# Reading a Minibinder Interface on Stonin-2

An arginine on a helix, long and positively charged, is the most distinctive residue of this site on human Stonin-2 (STON2). Just before it in the chain lies a short strand carrying both acidic and hydrophobic side chains.

Target sequence: EEEITVDVRDEFSGIVSKGDNQILQHHVLTRIHILSFLSGLAECRLGLNDILVKGNEIVLRQDIMPTTTTKWIKLHECRFHGCVDEDVFHNSRVILFNPLDACRFELMRFRTVFAEKTLPFTLRTATSVNGAEVEVQSWLRMSTGFSANRDPLTQVPCENVMIRYPVPSEWVKNFRRESVLGEKSLKAKVNRGASFGSTSVSGSEPVMRVTLGTAKYEHAFNSIVWRINRLPDKNSASGHPHCFFCHLELGSDREVPSRFANHVNVEFSMPTTSASKASVRSISVEDKTDVRKWVNYSAHYSYQVALGSIW

Starting minibinder, 81 residues: ETKTVKLKVEGMDKPSREAFRDAMEILEALSKLPGVESVRVFIEDGTVYVIYDPSKTSPEEIIKAIEEAGFKAELVSVEEK

Computed backbone of the complex, before any changes:
């Protein structure tokens, strides 16, 4: 009947190292949305695991606060919807607000930091350019250090994993040509599903192989895209990688860059968890005792794996 | 070394808006008392936990500070750590 839902969404972005994916730089943006169905004038109080209340906490009505969390986070650059009493937040770090009825809205946002030392998986990538031939290989392994004390194969899943390998514009021009001199068809035997034998100059579609998911060139991203629906997969094993391989053969080495792109883009979501360990410690609604209270967590990750960057 | 005192503050069985305001006043009063390291106020039942340095203050001084702020507090227990 009467209810309030709090959605906590973290957005991780950053840059990680080539081999072991050490986090070189990052930030997390957390957005909190409210959807409420409350009668009358509703006055709500929300308490987060804000480090500034550690040691000086007013405990509201605790219906959903995690009893075992010891994590406290720093909230930077807080921005609030106009329904929030910012003076109360300044003085107490409690978010006091009168929600918009039956309308999902962003209550607040803030910046914070990633709570773990490692990401859920690592992506090691090796590239080579030799004349008109380009090879890209990646090894994806589930991390042993994510969510400390957990078997990496039982972690909260990463969903809709997308790994994008940017393709230089020079190579894209070669992909779009209609004609190939017929003599090149022998080199393309491995990928015979493609339309070889055309009269276009240079290039053929990449030969791509994966041990999990799918890979293809996607013009929307100007990239070769490796997509994995869910990690860990039933075939994931500790220490055993999921692999990506790509081989390109271009028609002329004069149009081939001396090296592959400087980065690979990784993107995925994790339901039911937060990247920062941002959490709701308490929710109360003034003068109401029978309010159903829901808290949902989700995280979205979008970062770059540096391939040759000096950063 | 620190100790924890558990107190019960009377009068917190009132509308939560008023109880919240009282909790803020209790926090402010105790923040001024040397030796108080941590305060947690449970507004639903008036329970207050104070972590303090016994070389600088005592449960009696903590209660006195709360009483000077206009609230009545009873000692429930004292624990080391």
């Amino acid at each position: 009947e009467e209810e309030i839902t709090v959605d906590v969404r973290d957005e991780f972005s950053g840059i990680v190292s080539k081999g072991d994916n050490q986090i070189l730089q990052h930030h997390v943006l957390t957005r909190i949305h409210i959807l409420s169905f409350l009668s009358g004038l509703a006055e709500c109080r929300l308490g987060l695991n804000d480090i500034l209340v550690k040691g000086n906490e007013i405990v509201l009505r605790q219906d959903i606060m995690p009893t075992t969390t010891t994590k406290w986070i720093k909230l930077h650059e807080c921005r609030f919807h106009g329904c929030v009493d910012e003076d109360v937040f300044h003085n107490s770090r409690v978010i006091l607000f009168n929600p918009l009825d039956a309308c999902r809205f962003e209550l607040m946002r803030f910046r914070t930091v990633f709570a773990e030392k490692t990401l859920p998986f690592t992506l090691r990538t090796a590239t080579s350019v030799n004349g008109a031939e380009v090879e890209v290989q990646s090894w994806l392994r589930m991390s042993t250090g994510f969510s400390a004390n957990r078997d990496p194969l039982t972690q909260v899943p990463c969903e809709n994993v997308m790994i994008r390998y940017p393709v230089p514009s020079e190579w894209v021009k070669n992909f779009r040509r209609e004609s190939v001199l017929g003599e090149k068809s022998l080199k393309a035997k491995v990928n015979r599903g493609a339309s070889f034998g055309s009269t276009s100059v240079s290039g053929s579609e990449p030969v791509m192989r994966v041990t999990l998911g799918t890979a293809k060139y996607e013009h929307a991203f100007n990239s070769i895209v490796w997509r994995i629906n869910r990690l860990p997969d039933k075939n994931s094993a500790s220490g055993h990688p999921h692999c990506f391989f790509c081989h390109l053969e271009l028609g002329s080495d004069r149009e081939v860059p001396s090296r592959f792109a400087n980065h690979v883009n990784v993107e995925f979501s994790m339901p039911t968890t937060s990247a920062s360990k941002a959490s709701v410690r308490s929710i109360s609604v003034e003068d109401k005792t029978d309010v159903r209270k829901w808290v949902n967590y989700s995280a979205h990750y979008s970062y770059q794996v540096a391939l040759g960057s000096i950063w | 070394e620190t100790k924890t005192v558990k107190l019960k503050v009377e009068g917190m069985d009132k509308p939560s808006r008023e109880a919240f305001r009282d909790a803020m006043e209790i926090l402010e009063a105790l923040s001024k008392l040397p030796g108080v390291e941590s305060v947690r106020v449970f507004i639903e039942d008036g329970t207050v936990y104070v972590i303090y340095d016994p070389s600088k203050t005592s449960p009696e001084e903590i209660i006195k500070a709360i009483e000077e702020a206009g609230f009545k507090a009873e000692l429930v227990s004292v624990e080391e750590k």

Every verdict on binding, like every structure, comes from computed prediction rather than measurement. All swaps are in the binder, and each variant is compared with the baseline, the best design so far. The first baseline is the starting design, which has no reliable placement on the target.

## The first helix and its facing surface

Q: Does Met24Tyr, in the binder's first helix, damage the interface?

A: No, predicted binding stays equally poor. Neither version settles convincingly on the target, so there are no contacts to compare. Met24 stays.

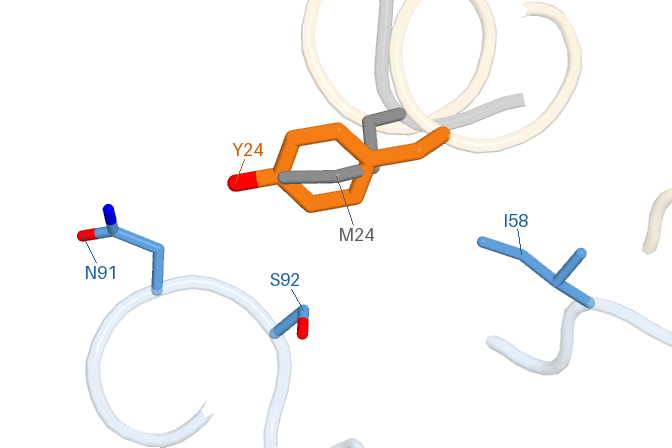
Met24Tyr is shown with the old side chain in gray, the new one in orange, and target Ile58, Asn91 and Ser92 in blue. The close-ups each come from a single predicted structure, whose polar contacts are dashed; a bond that most other predictions lack is treated as absent in the text.

Q: Is it true that Leu27Met, on the same helix, leaves binding unaffected?

A: No, predicted binding rises sharply. The binder now takes a defined position, with Met27 resting against target Asn56, Glu57 and Ile58. Methionine is unbranched and more flexible than leucine, which may let it follow this stretch more closely. This variant becomes the baseline.

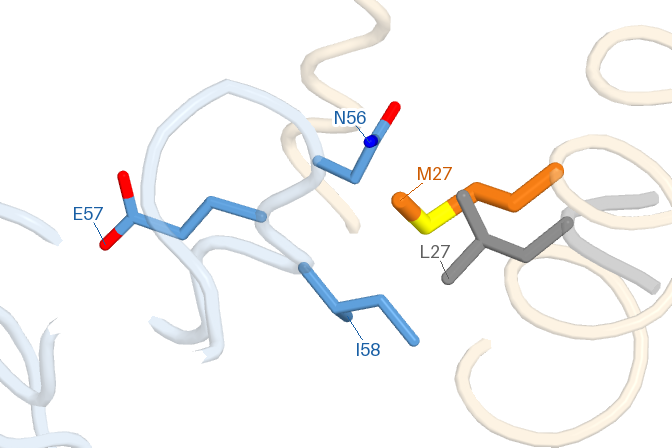
Leu27Met is shown with target Asn56, Glu57 and Ile58.

Q: What is the likely effect of Phe20Trp, earlier in that helix?

A: A gain in predicted binding. Phe20 lies against target Arg45, Ile58, Leu60, Val88 and Val94, whereas Trp20 keeps only Arg45 and Ile58. Elsewhere, binder Arg40, Phe42 and Glu44 gain packing against target Glu57, Arg61 and Leu60, respectively. Binder Arg17 no longer sits near the like-charged target Arg45, though binder Lys14 and Pro15 lose contact with target Asp287 and Ser284.

The benefit may come from a better seating of the whole binder, or from how well a broad indole ring suits an arginine neighbor. Trp20 is carried forward.

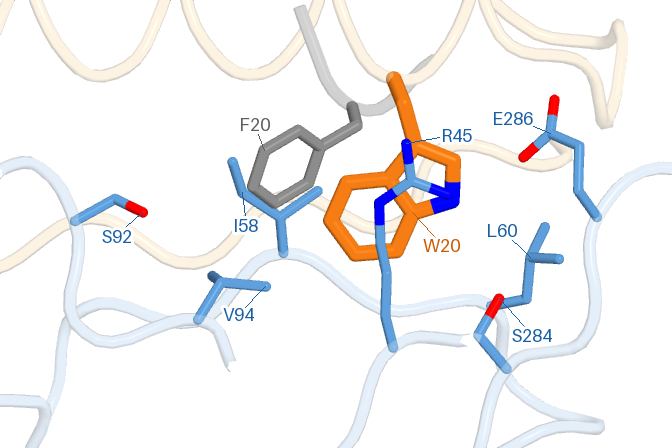
Phe20Trp is shown with target Arg45, Ile58, Leu60, Ser92, Val94, Ser284 and Glu286.

Q: Does Trp20Tyr harm the interface?

A: No, binding is predicted to hold. Tyrosine keeps the contact with target Ile58 but loses Arg45. Among other shifts, binder Arg17 trades a salt bridge to target Glu43 for one to Glu286, and binder Thr47 gains a hydrogen bond to target Arg61. An aromatic side chain with a polar group may be what suits position 20. The baseline keeps Trp20.

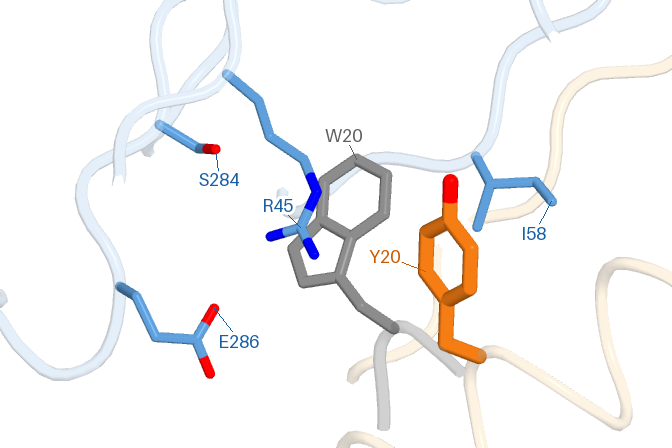
Trp20Tyr is shown with target Arg45, Ile58, Ser284 and Glu286.

Q: Would Trp20Val and Met27Phe in the helix, with Thr47Asp in the third strand, leave binding unaffected?

A: No, predicted binding drops steeply. In the baseline, Trp20 and Met27 both lean on target Ile58, and Thr47 grazes target Arg61. The variant has no dependable placement at all. Valine may be too small, or phenylalanine too rigid, but no single swap can take the blame. All three are discarded.

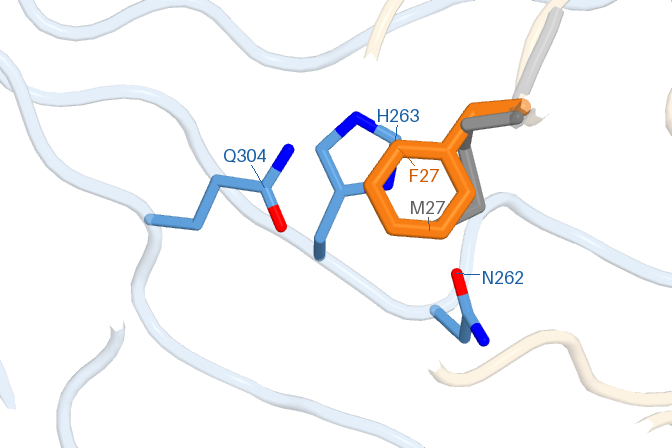
Met27Phe is shown with target Asn262, His263 and Gln304, with the old binder laid onto the new pose.

## The rim and outer surface

Q: What is the likely effect of Ser16Thr, in the loop before the first helix, with Arg21Glu and Glu25Lys in the helix itself?

A: No real change is predicted. Ser16 brushes target Glu286 and Asp287, and threonine adds only a light touch on Leu60. Binder positions 21 and 25 have no lasting partner before or after, which may be why their charges can be reversed. The baseline stands.

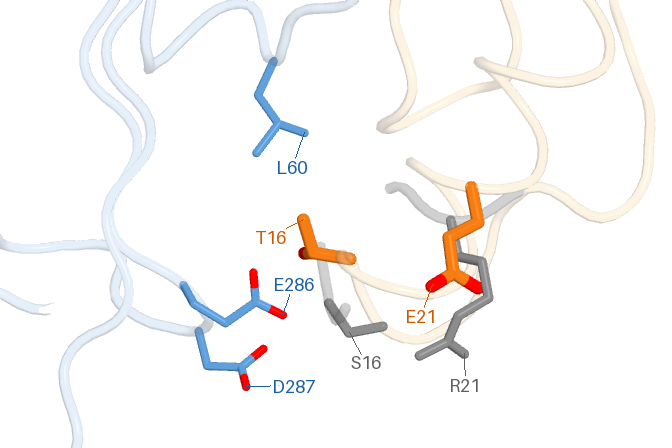
Ser16Thr and Arg21Glu are shown with target Leu60, Glu286 and Asp287.

Q: Do Lys14Gly in a loop, Ser31Gln in the first helix, Glu37Lys in the second strand and Ile51Phe in the third damage the interface?

A: No, modelled binding holds. Gln31 forms a hydrogen bond to target Asn56 that serine does not make. Position 37 skims Asn56 with either charge, while positions 14 and 51 make no regular contact. Binder Arg17 gains a salt bridge to target Glu286 but nears Arg45, and binder Val39 loses its backbone hydrogen bond to target Gly55. These effects may cancel, and none of the swaps is kept.

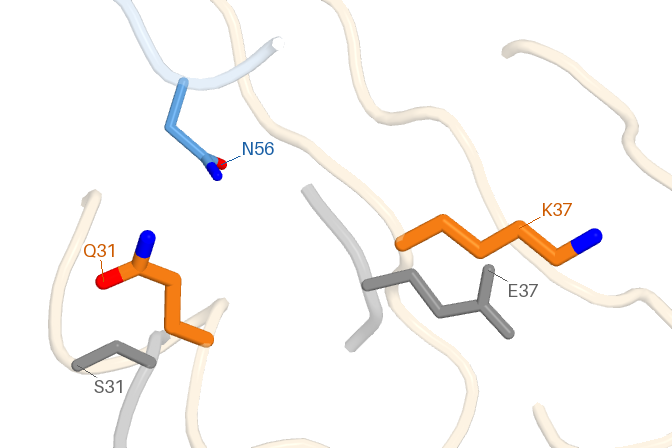
Glu37Lys and Ser31Gln are shown with target Asn56.

Q: Is it true that the loop swaps Glu1Lys and Ser16Thr, with Glu28Arg in the first helix, leave binding unaffected?

A: Yes, predicted binding is essentially unaffected. Position 1 stays uninvolved, Thr16 loses serine's faint contacts with target Glu286 and Asp287, and Arg28 just reaches target Asn91. Such glancing contacts probably contribute little. The baseline is unchanged.

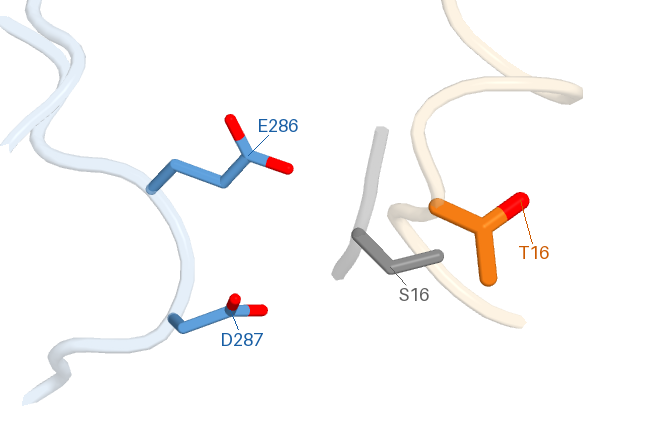
Ser16Thr is shown with target Glu286 and Asp287.

Q: What is the likely effect of Lys6Glu in the first strand with Glu18Arg in the first helix?

A: A slight gain in predicted binding. Neither position engages the target consistently before or after, and the backbone hydrogen bond from binder Val39 to target Gly55 is lost, so the contacts do not explain the gain. Both swaps enter the baseline, with their separate effects unknown.

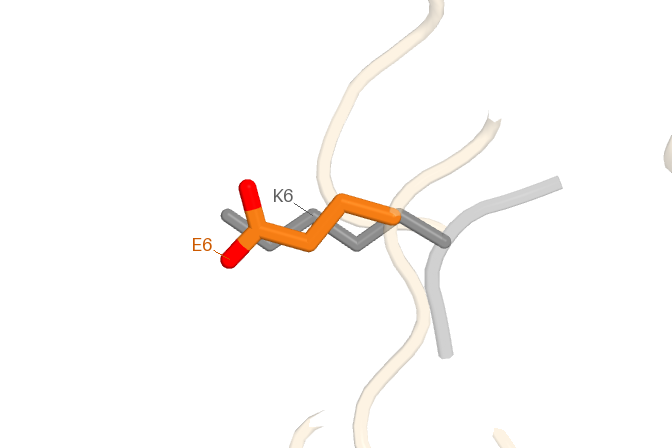
Lys6Glu is shown with no target residue near enough to draw.

Q: Do Ser16Thr and Arg21Glu together harm this baseline's interface?

A: No, binding is expected to hold. Thr16 lightly touches target Asp287, where Ser16 now has no regular contact, and position 21 remains unengaged. Among small shifts elsewhere, binder Trp20 gains packing against target Ser284 while binder Phe42 loses it against target Ile64. Neither swap is adopted.

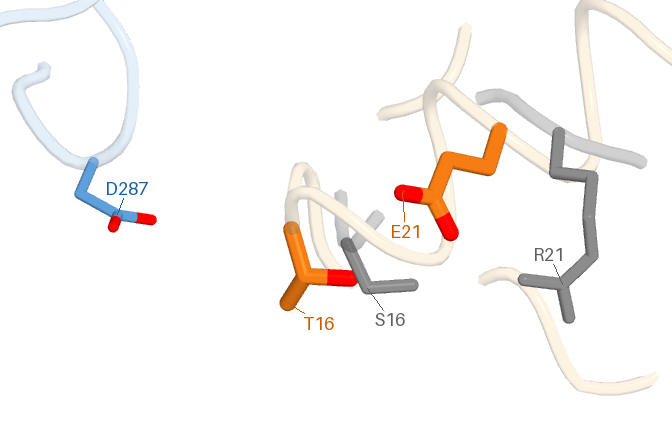
Ser16Thr and Arg21Glu are shown with target Asp287.

## The paired strand and its surroundings

Q: Would Ser38Thr in the second strand, with Glu44Trp in the following loop, leave binding unaffected?

A: No, predicted binding falls a long way. Position 38 sits against target Gly55 either way. Glu44 lies along target Leu60 and Arg61, forming a salt bridge with the arginine and a hydrogen bond to its backbone. Trp44 still touches both residues, adds Thr289 and hydrogen-bonds to the Leu60 backbone instead, but it cannot pair charges.

The binder also shifts, gaining contacts at target Ser284 and Asp287 while binder Met24 leaves target Ile58. Trading the salt bridge for a bulky ring is a plausible cause, although neither swap is tested alone. Both are dropped.

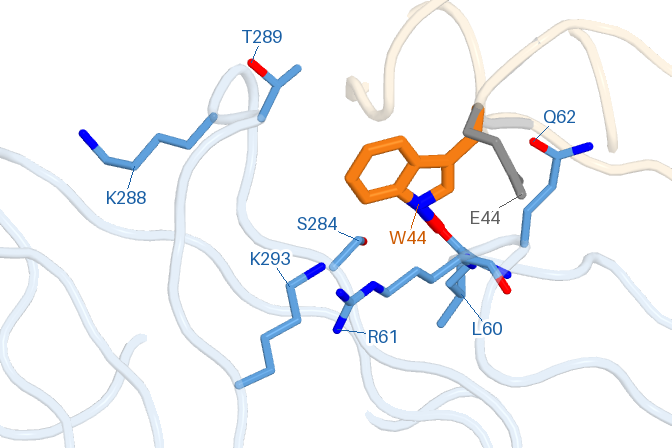
Glu44Trp is shown with target residues including Leu60, Arg61 and Thr289, with the old binder laid onto the new pose.

Q: What is the likely effect of Ser16Thr with Val41Ile, in the second strand?

A: Computed binding shows no real change. Ile41 keeps valine's backbone hydrogen bonds to target Glu57 and Val59 and adds packing against Ile58, while binder Phe42 loses target Ile64. Thr16 finds no stable partner. Valine and isoleucine both favor strands, which may make them interchangeable here. The baseline stays.

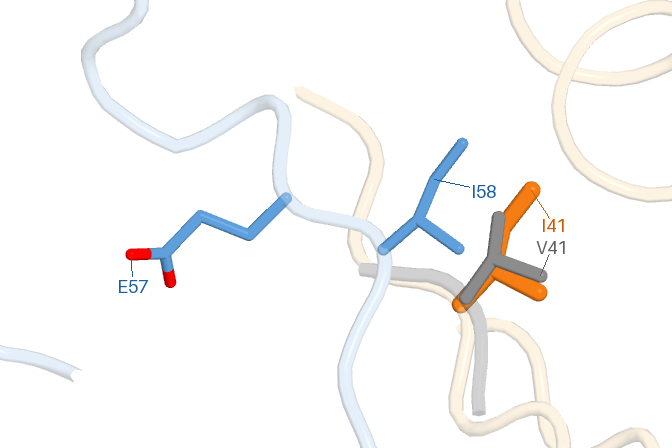
Val41Ile is shown with target Glu57 and Ile58.

## The two ends of the first helix

Q: Does Ser16Thr alone damage the interface?

A: No, predicted binding holds. Neither side chain keeps up a contact with the target. Binder Met24 gains packing against target Val94, and binder Val39 regains its backbone bond to target Gly55, without a clear benefit. Ser16 remains.

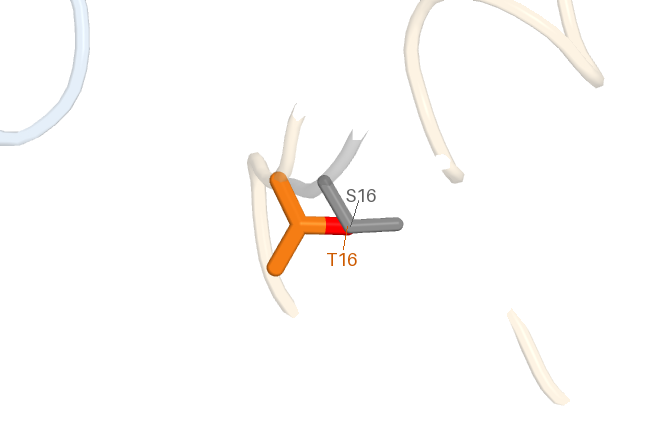
Ser16Thr is shown with no target residue near enough to draw.

Q: Is it true that Ser16Thr with Ser31Gln leaves binding unaffected?

A: Yes, modelled binding is about the same. Position 16 stays unengaged, while the longer Gln31 reaches out to lie against target Asn56. As before, this extra contact appears to add little, and neither swap is kept.

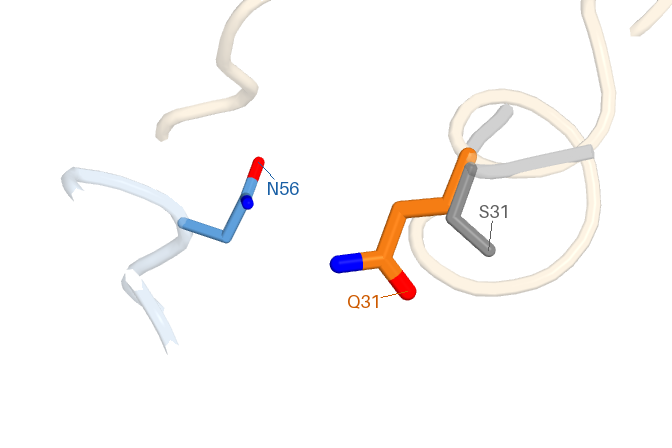
Ser31Gln is shown with target Asn56.

## The whole interface

The best design carries Lys6Glu, Glu18Arg, Phe20Trp and Leu27Met. It is predicted to bind far better than the start, with moderate confidence in its modelled interface.

Final sequence: ETKTVELKVEGMDKPSRRAWRDAMEIMEALSKLPGVESVRVFIEDGTVYVIYDPSKTSPEEIIKAIEEAGFKAELVSVEEK

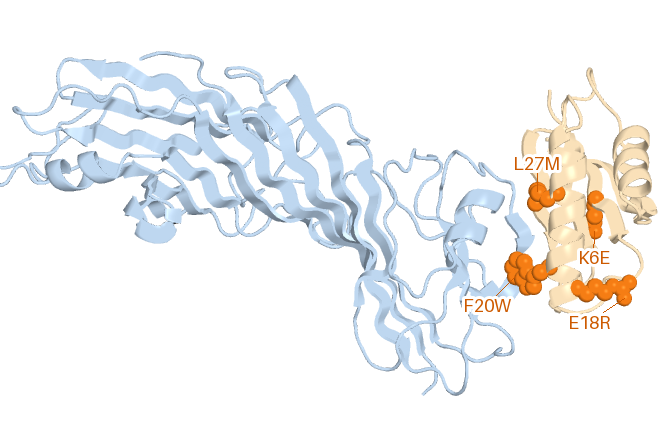
The final complex is shown with the target in pale blue, the binder in pale orange, and side chains that differ from the start as orange spheres.

The predictions favor a helix that gathers hydrophobic side chains around target Ile58, using binder positions 20, 23, 24 and 27. Flexible methionine is preferred to leucine at 27, and tryptophan to phenylalanine at 20, where tyrosine does about as well as tryptophan. Alongside, binder Val39, Val41 and Ile43 pair their backbones with target Glu57 and Val59, and position 41 accepts valine or isoleucine. The ring of binder Phe42 covers target Val59, Arg61 and Ile64.

Complementary charges border this core in the favored model. Acidic binder Glu44 and Asp45 meet target Arg61, joined by a hydrogen bond from binder Thr47. Binder Arg17 pairs with target Glu43 and Glu286, and binder Arg40 with target Glu57, though none of these pairings is tested in isolation.

The predictions disfavor combining a small residue at 20 with phenylalanine at 27 and aspartate at 47, or a bulky neutral residue at 44 with threonine at 38. They give little reward for extra rim contacts from positions 16 and 31, and favor keeping both the packing around target Ile58 and the acidic partners of target Arg61.